# Designing a minibinder for beta-hydroxyacyl-ACP dehydratase

The target is beta-hydroxyacyl-ACP dehydratase from Gemmataceae.

Target sequence: MPPVPFIEPAQIDCSKIVADLDEIKRLNPHRDNMLQLHAIVFLDFEAMLIAGYKDVRSDEFWVSGHMPGYPLFPGVMMCEAAAQMISFYTKKLSLFGDNLLGLGGLDGARFRYPVRPGDRLLMIGKGIKVSRRITVFDVQGYVGSNLCFEVRVSGVPIPGQENINKVLEAPKS

Starting binder: MEVIVMVLTRKEMRELVERIKEKYGDAVTVKVKHLADDDVFLVIVRFKETGKVIVYHVTEREEQ

The two are predicted to dock like this:
């Protein structure tokens, strides 16, 4: 049986931006080809609910090689996008302090429909456990009304923000 | 949405909640959520008119 949506995807107004790309980049360290999250459009810390999207482009790094002549957004990159949304949630609440969100686990991943260039991948996350030691979310990803993937993402604190700060302050060569 | 990080005793946290209710009255809702198995409370203040939200991330410390 298909899972019940945490929030009905049609009820999420993607034009109502809760956090734009600038805020995402301020909280999350991901850059360049690894940046896989473009906006947060719903966020409720009491309910432990979050929704955000990625606009999938034809000029992304994976397009030429996955699969040649038939671009499909890789399932593992959908999981990365989900993890970036959970990282945003965790960082916004300062749950891990100055630590990064390290990917502690991906469980029960299922990929059901293709995601292609031109699609908007809407991800909806429901918190299972939210603490200073671990953040666990179930995530459902949609294109329109089609459930494209689901996965349980576990994040754990790892030391690393201090090293990123040093890189950002250093002269670039 | 703004998140403010604090370290408070239970008493100080209750005083914070009361001061918020006194300052804003019926203009806000205030919810307190204890993160399970943690010494962390979220004090969630929602301004009814604007929908603005302020979250206080409160780490509980022991009484002196």
């Amino acid at each position: 049986m298909p899972p019940v949506p945490f929030i009905e995807p049609a009820q999420i107004d993607c034009s109502k931006i809760v956090a734009d790309l600038d805020e995402i980049k301020r909280l999350n360290p991901h850059r360049d080809n690894m940046l896989q999250l473009h906006a947060i459009v719903f966020l409720d810390f009491e309910a432990m609910l979050i929704a955000g999207y990625k606009d999938v482009r034809s000029d992304e790094f994976w397009v030429s090689g996955h699969m040649p002549g038939y671009p499909l957004f890789p399932g593992v990159m959908m999981c990365e996008a989900a993890a970036q949304m959970i990282s945003f949630y965790t960082k916004k609440l300062s749950l891990f302090g100055d630590n990064l969100l390290g990917l502690g686990g991906l469980d029960g991943a299922r990929f059901r429909y293709p995601v292609r260039p031109g699609d908007r991948l809407l991800m909806i996350g429901k918190g299972i456990k939210v603490s200073r030691r671990i953040t666990v979310f179930d995530v459902q990803g949609y294109v329109g009304s089609n459930l494209c993937f689901e996965v349980r993402v576990s994040g754990v604190p790892i030391p690393g923000q201090e090293n990123i700060n040093k890189v950002l302050e250093a002269p670039k060569s | 949405m703004e998140v403010i990080v604090m370290v408070l005793t239970r008493k100080e946290m209750r005083e914070l909640v009361e001061r918020i209710k006194e300052k804003y009255g019926d203009a806000v809702t205030v919810k307190v959520k204890h993160l399970a198995d943690d010494d962390v409370f979220l004090v969630i203040v929602r301004f009814k008119e604007t929908g603005k939200v302020i979250v206080y991330h409160v780490t509980e410390r022991e009484e002196q």

Every structure here is modelled, and every outcome is a prediction drawn from that model, not a measurement.

## The N-terminus and the binder's strands

The first candidate makes two mutations in the starting binder, Met1Tyr and His57Trp, and the pair is predicted to be very harmful. Originally, Met1 rests against target Leu43 and Phe45 and hydrogen-bonds through its backbone to Lys92. His57, on strand 4, bonds to the backbone of target Leu93 and touches Ser94. The mutant cannot be placed reliably, perhaps because one or both rings are too bulky.

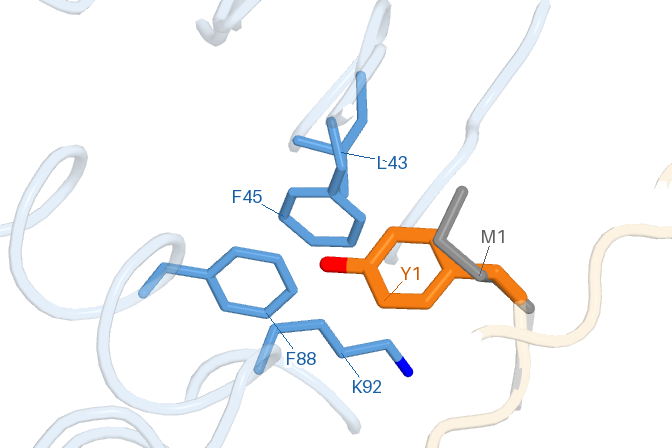
Met1Tyr laid onto the earlier pose, with the old side chain gray, the new one orange, and target Leu43, Phe45, Phe88 and Lys92 blue. Throughout, dashed lines are the polar contacts of just the one model drawn; some don't hold up in repeat predictions, and the text doesn't count them.

Lys33Trp with His57Phe is also predicted to do great harm. Binder Lys33, on strand 2, hydrogen-bonds to the backbone of target Glu46 and touches Met48. Tryptophan lacks lysine's flexible reach, and a phenyl ring cannot make histidine's hydrogen bond. Either could matter, but the model settles on no convincing complex.

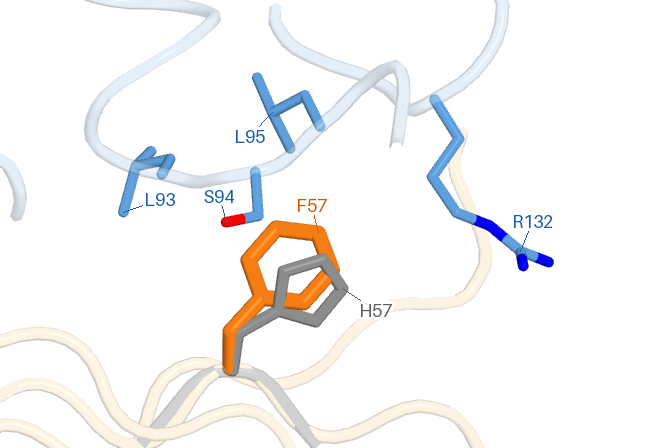
His57Phe overlaid on the earlier pose, near target Leu93, Ser94, Leu95 and Arg132.

Val55Tyr, on strand 4, is predicted to be helpful. Valine only grazes target Phe45 and Leu93, whereas tyrosine lies against Phe45 and hydrogen-bonds to its backbone. A longer ring with a polar tip apparently suits a site offering both an aromatic surface and exposed backbone. Elsewhere, binder Ala36 and Asp37 gain contacts along target residues 129 to 132, while binder Met1, Lys31 and Lys33 lose some. This candidate becomes the template, the best design so far, on which further mutations are made.

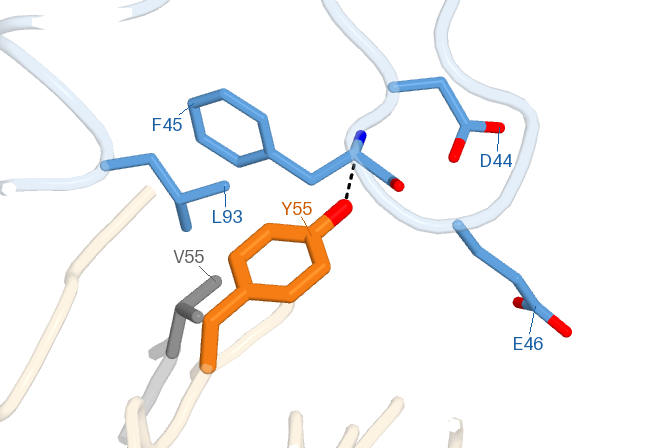
Val55Tyr beside target Asp44, Phe45, Glu46 and Leu93.

## The basic patch at Arg132 and the acidic patch at Glu46

The loop mutation Asp39Asn is predicted to be harmless, with no real gain either. In the template, Asp39 only brushes target Arg132, and asparagine finds no lasting partner, so the charge seems to contribute little. The template keeps Asp39.

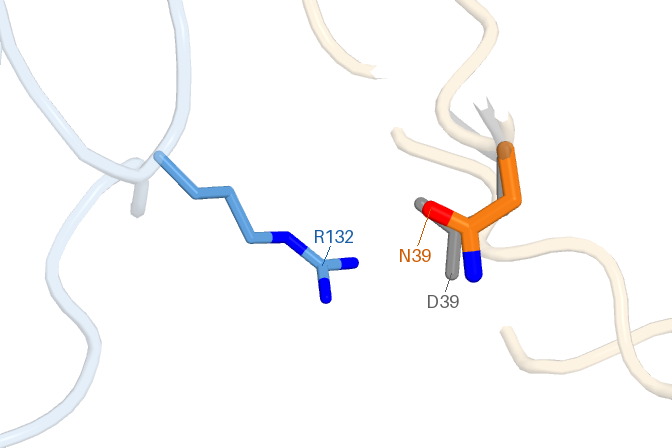
Asp39Asn near target Arg132.

Combining Arg46Tyr and Tyr55Arg is predicted to be severely harmful. Binder Arg46, on strand 3, forms a salt bridge with target Glu46, which tyrosine cannot reproduce, and the second mutation removes the ring lying against target Phe45. No dependable binding arrangement emerges, and the two effects cannot be separated.

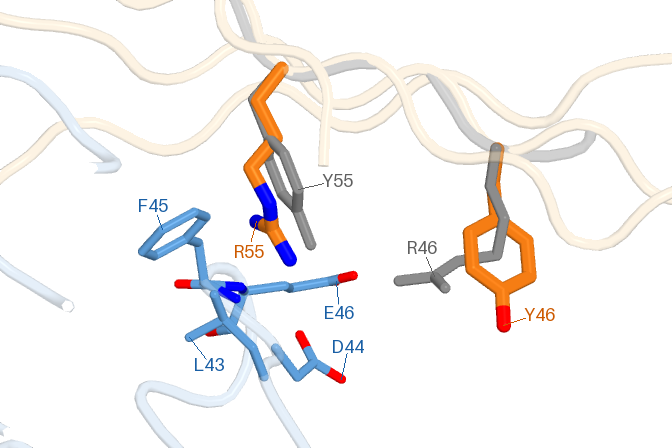
Tyr55Arg and Arg46Tyr laid onto the earlier pose, with target Leu43, Asp44, Phe45 and Glu46.

For Asp37Glu, in the binder's loop, the prediction is harmful. Aspartate touches target Ser131 and Arg132, bonds to the Arg132 backbone and pairs with Arg133. Glutamate trades all of this for a salt bridge to target Lys129. Binder Asp38 takes over some of the vacated contacts, but binder Thr59 loses its hydrogen bond to Arg132. Since the charge is unchanged, side-chain length probably matters here.

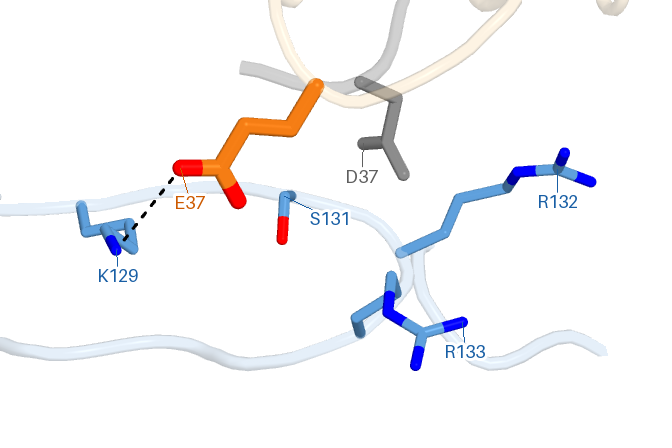
Asp37Glu among target Lys129, Ser131, Arg132 and Arg133.

His34Gln and Ala36Asp together are predicted to be helpful. Binder position 34, on strand 2, has no stable contact before or after. In the loop, Ala36 already touches target Lys129 and shares a backbone-to-backbone hydrogen bond with Val130. Aspartate keeps both, settles against Val130 and adds a side-chain bond to its backbone, although binder Asp37 loses some packing with target Arg132. The added bond is a plausible cause, but neither mutation is tested alone. Both enter the template.

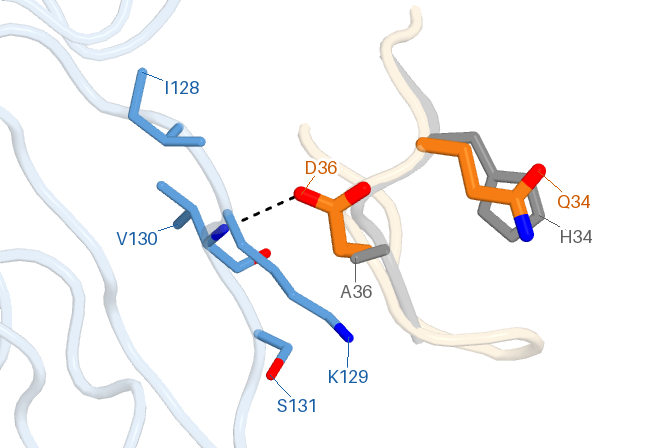
Ala36Asp and His34Gln, with target Ile128, Lys129, Val130 and Ser131.

A candidate carrying Asp37Tyr and His57Trp is predicted to be very harmful. Tyrosine removes the charge that pairs with target Arg133, and tryptophan replaces the histidine bonded to the target Leu93 backbone. The binder's position becomes uncertain. Larger rings at 57 keep accompanying poor results, which suggests crowding, though always alongside another mutation.

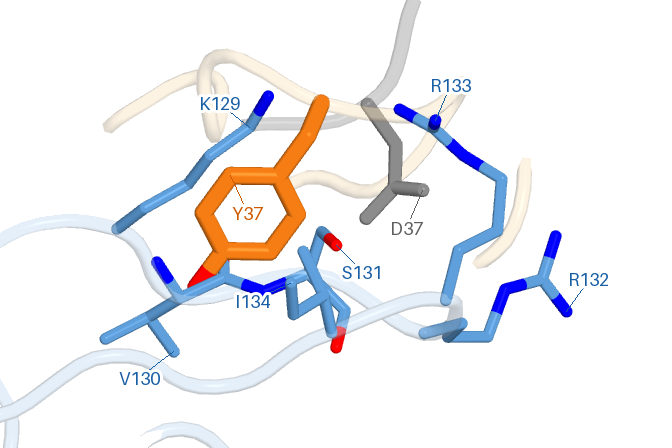
Asp37Tyr superimposed on the earlier pose, beside target Lys129 through Ile134.

Lys31Asp with Arg46Val is predicted to be highly harmful. In the template, binder Lys31 on strand 2 forms a salt bridge with target Glu46, and binder Arg46 pairs with both Asp44 and Glu46 of the target. The candidate has no trustworthy docked position, plausibly because it removes these positive charges and points an acid at an acidic patch.

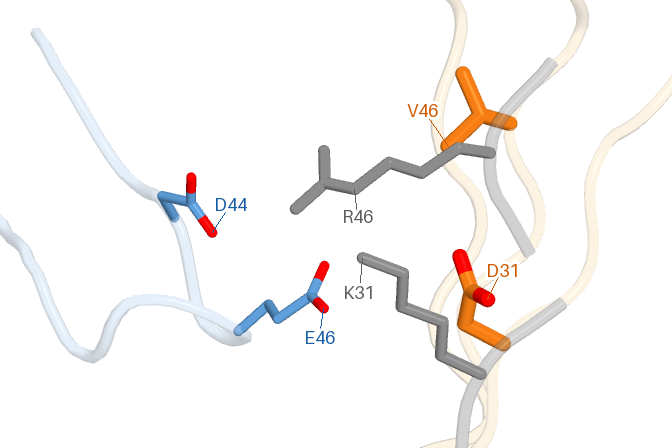
Arg46Val and Lys31Asp with target Asp44 and Glu46.

## Around target Phe45 and Val130

Substantial harm is predicted for Leu42Arg with Tyr55Arg. Binder Leu42, on strand 3, sits against target Phe45 and Leu93, and Tyr55 also covers Phe45. The model cannot confidently dock the mutant. Burying charged groups against these nonpolar side chains is likely to be costly.

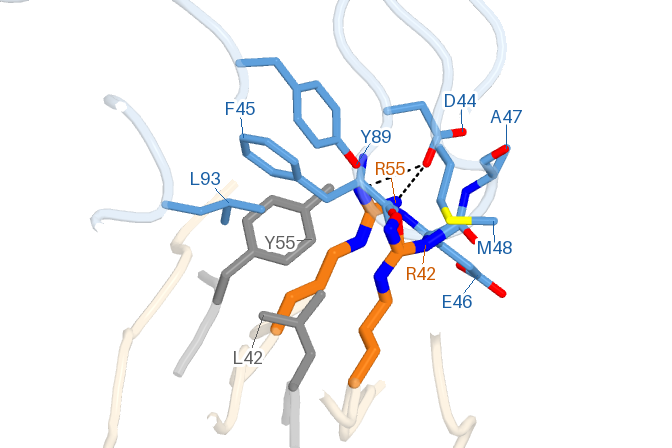
Leu42Arg and Tyr55Arg, with target residues including Phe45, Glu46, Tyr89 and Leu93.

Asp36Ala and Tyr55Val, which restore two starting residues, are predicted to be harmful. Alanine keeps the backbone pairing with target Val130 but loses the side-chain bond, and valine scarcely reaches target Phe45. The salt bridges from binder Lys31 and Arg46 to target Glu46 also disappear, while binder Met1 and Leu35 regain old contacts. Gln34 is still present, so it cannot sustain the template's advantage by itself.

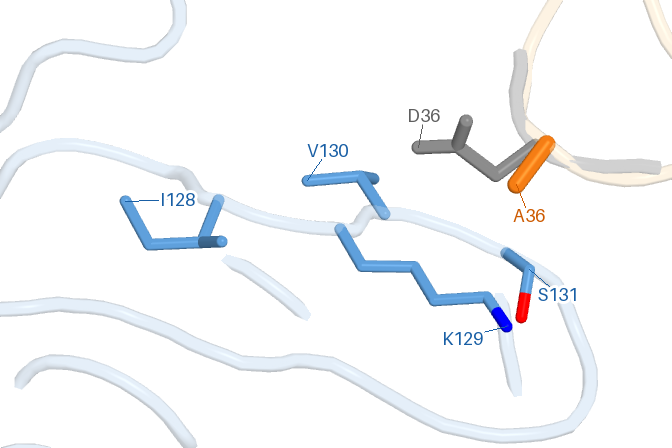
Asp36Ala beside target Ile128, Lys129, Val130 and Ser131.

On its own, Asp36Pro is predicted to be very harmful. The hydrogen bonds to target Val130 and the packing with Lys129 and Val130 vanish, leaving proline against Ser131. Binder Thr59 also loses its bond to target Arg132. Proline has no backbone NH and restricts the loop's shape, which may explain why it breaks a pairing that both alanine and aspartate support.

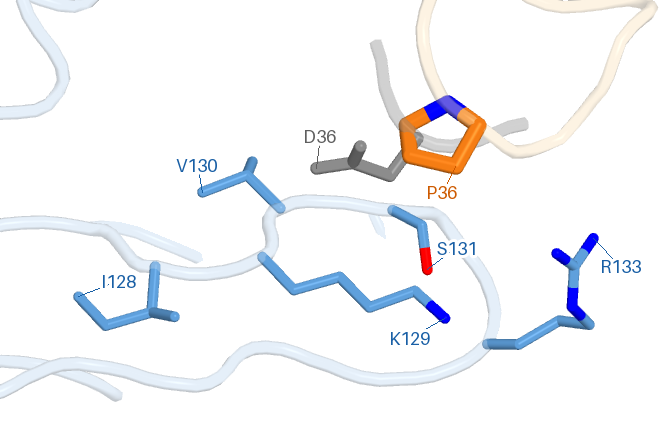
Asp36Pro with target Ile128 through Ser131, and Arg133.

## The surface near target Leu93 and its flanking loops

Pairing Lys33His with Val40Leu is predicted to be strongly harmful. Histidine touches target Glu46 but gives up lysine's bond to that backbone and its contact with Met48. On strand 3, leucine meets target Arg132 as valine does. Further off, binder Asp36 loses its backbone pairing with target Val130, and binder Arg46 its bridge to target Glu46, suggesting that the binder shifts as a whole.

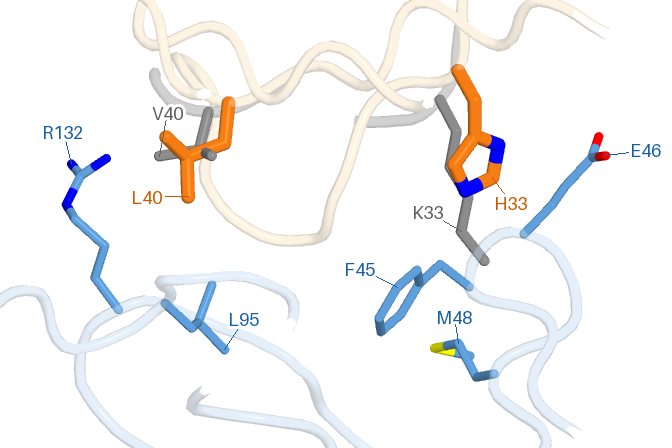
Lys33His and Val40Leu among target Phe45, Glu46, Met48, Leu95 and Arg132.

Lys48Pro with His57Val is predicted to be helpful. Binder position 48 lies in a loop and makes no persistent contact with either residue. At 57, valine gives up the bond to the target Leu93 backbone and the contacts with Ser94 and Leu95, resting directly on Leu93 instead. Binder Val3 gains contact with target Lys92, and binder Asp37 with Arg132. A compact nonpolar group may suit Leu93, or proline may stiffen the binder's loop. Both mutations join the template, with the credit unresolved.

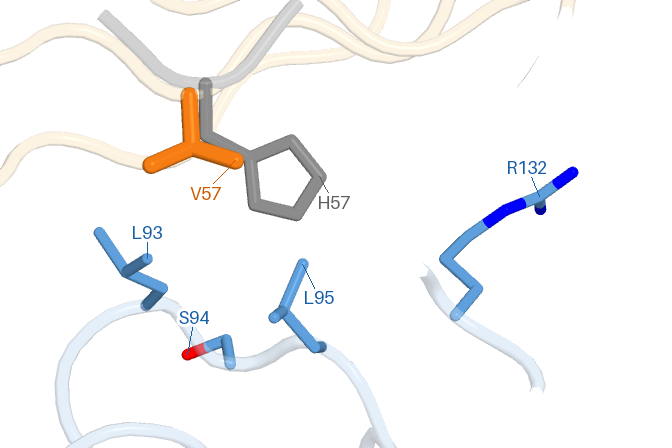
His57Val near target Leu93, Ser94, Leu95 and Arg132.

The prediction for Leu35Glu with Val40Arg is harmful. Binder loop position 35 only skims the target either way, though glutamate brings a charge near nonpolar Leu93, Leu95 and Val130. Arg40 keeps valine's contact with target Arg132 and bonds to the Leu93 backbone, but sets two positive charges close together. Binder Val57 also loses touch with Leu93. These costs seem to outweigh the gains, including a new salt bridge from binder Asp37 to Arg132.

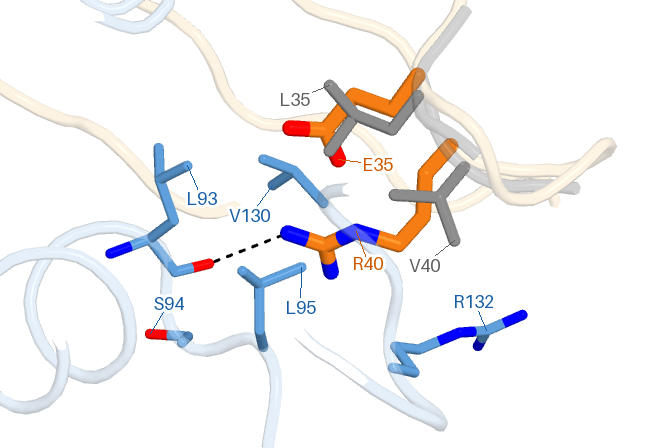
Val40Arg and Leu35Glu with target Leu93, Ser94, Leu95, Val130 and Arg132.

Asp37Asn and Tyr55Trp are together predicted to be very harmful. Asparagine bonds to target Arg133 through its own backbone but loses the salt bridge, and binder Asp38 takes over the contacts with Ser131 and Arg132. Tryptophan spreads across target Asp44, Phe45 and Glu46 without tyrosine's hydrogen bond. Binder Asp36 also loses its packing with target Lys129 and Val130. Even these conservative substitutions appear, in combination, to upset a precise polar geometry, and neither is kept.

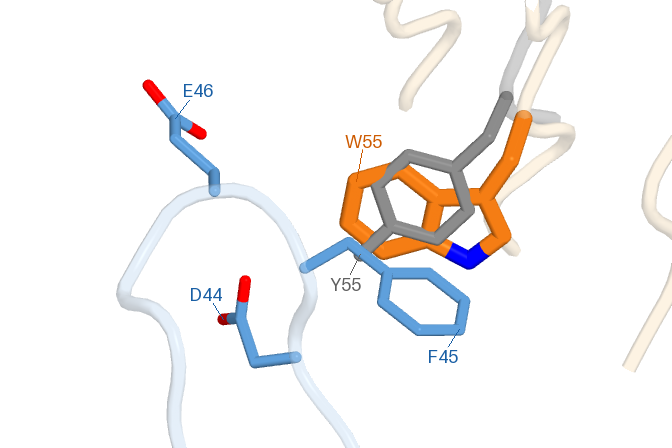
Tyr55Trp against target Asp44, Phe45 and Glu46.

## The whole interface

The best design carries His34Gln, Ala36Asp, Lys48Pro, Val55Tyr and His57Val. Its interface is modelled with confidence and is predicted to be far better than that of the starting binder.

Final binder: MEVIVMVLTRKEMRELVERIKEKYGDAVTVKVKQLDDDDVFLVIVRFPETGKVIYYVVTEREEQ

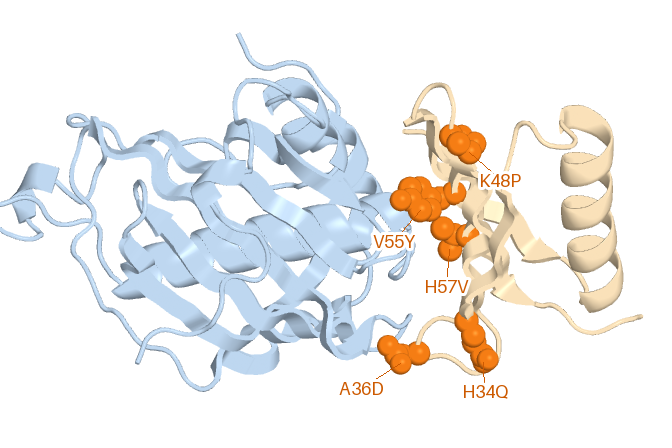
The final complex, with the target pale blue, the binder pale orange and the side chains that differ from the start as orange spheres.

The predictions favor covering target Phe45 and Leu93 with nonpolar side chains, supplied here by binder Met1, Val3, Leu42 and Val57. They also favor tyrosine at 55, which combines ring contact with a hydrogen bond to the Phe45 backbone.

Around this patch, they favor complementary charge and bonds to exposed backbone. Binder Lys31 and Arg46 meet the acidic patch of target Asp44 and Glu46, while Lys33 reaches the Glu46 backbone. Along target residues 129 to 133, short acids fare best: binder Asp36 pairs with Val130, and Asp37 engages Arg132 and Arg133, with a small Val40 alongside.

Single mutations argue against proline at binder position 36 and a longer acid at 37. Paired mutations argue, less certainly, against large rings at 1, 33 or 57, arginine at 42 or 55, tryptophan at 55, larger residues at 40, and losing the charges at 31, 37 or 46.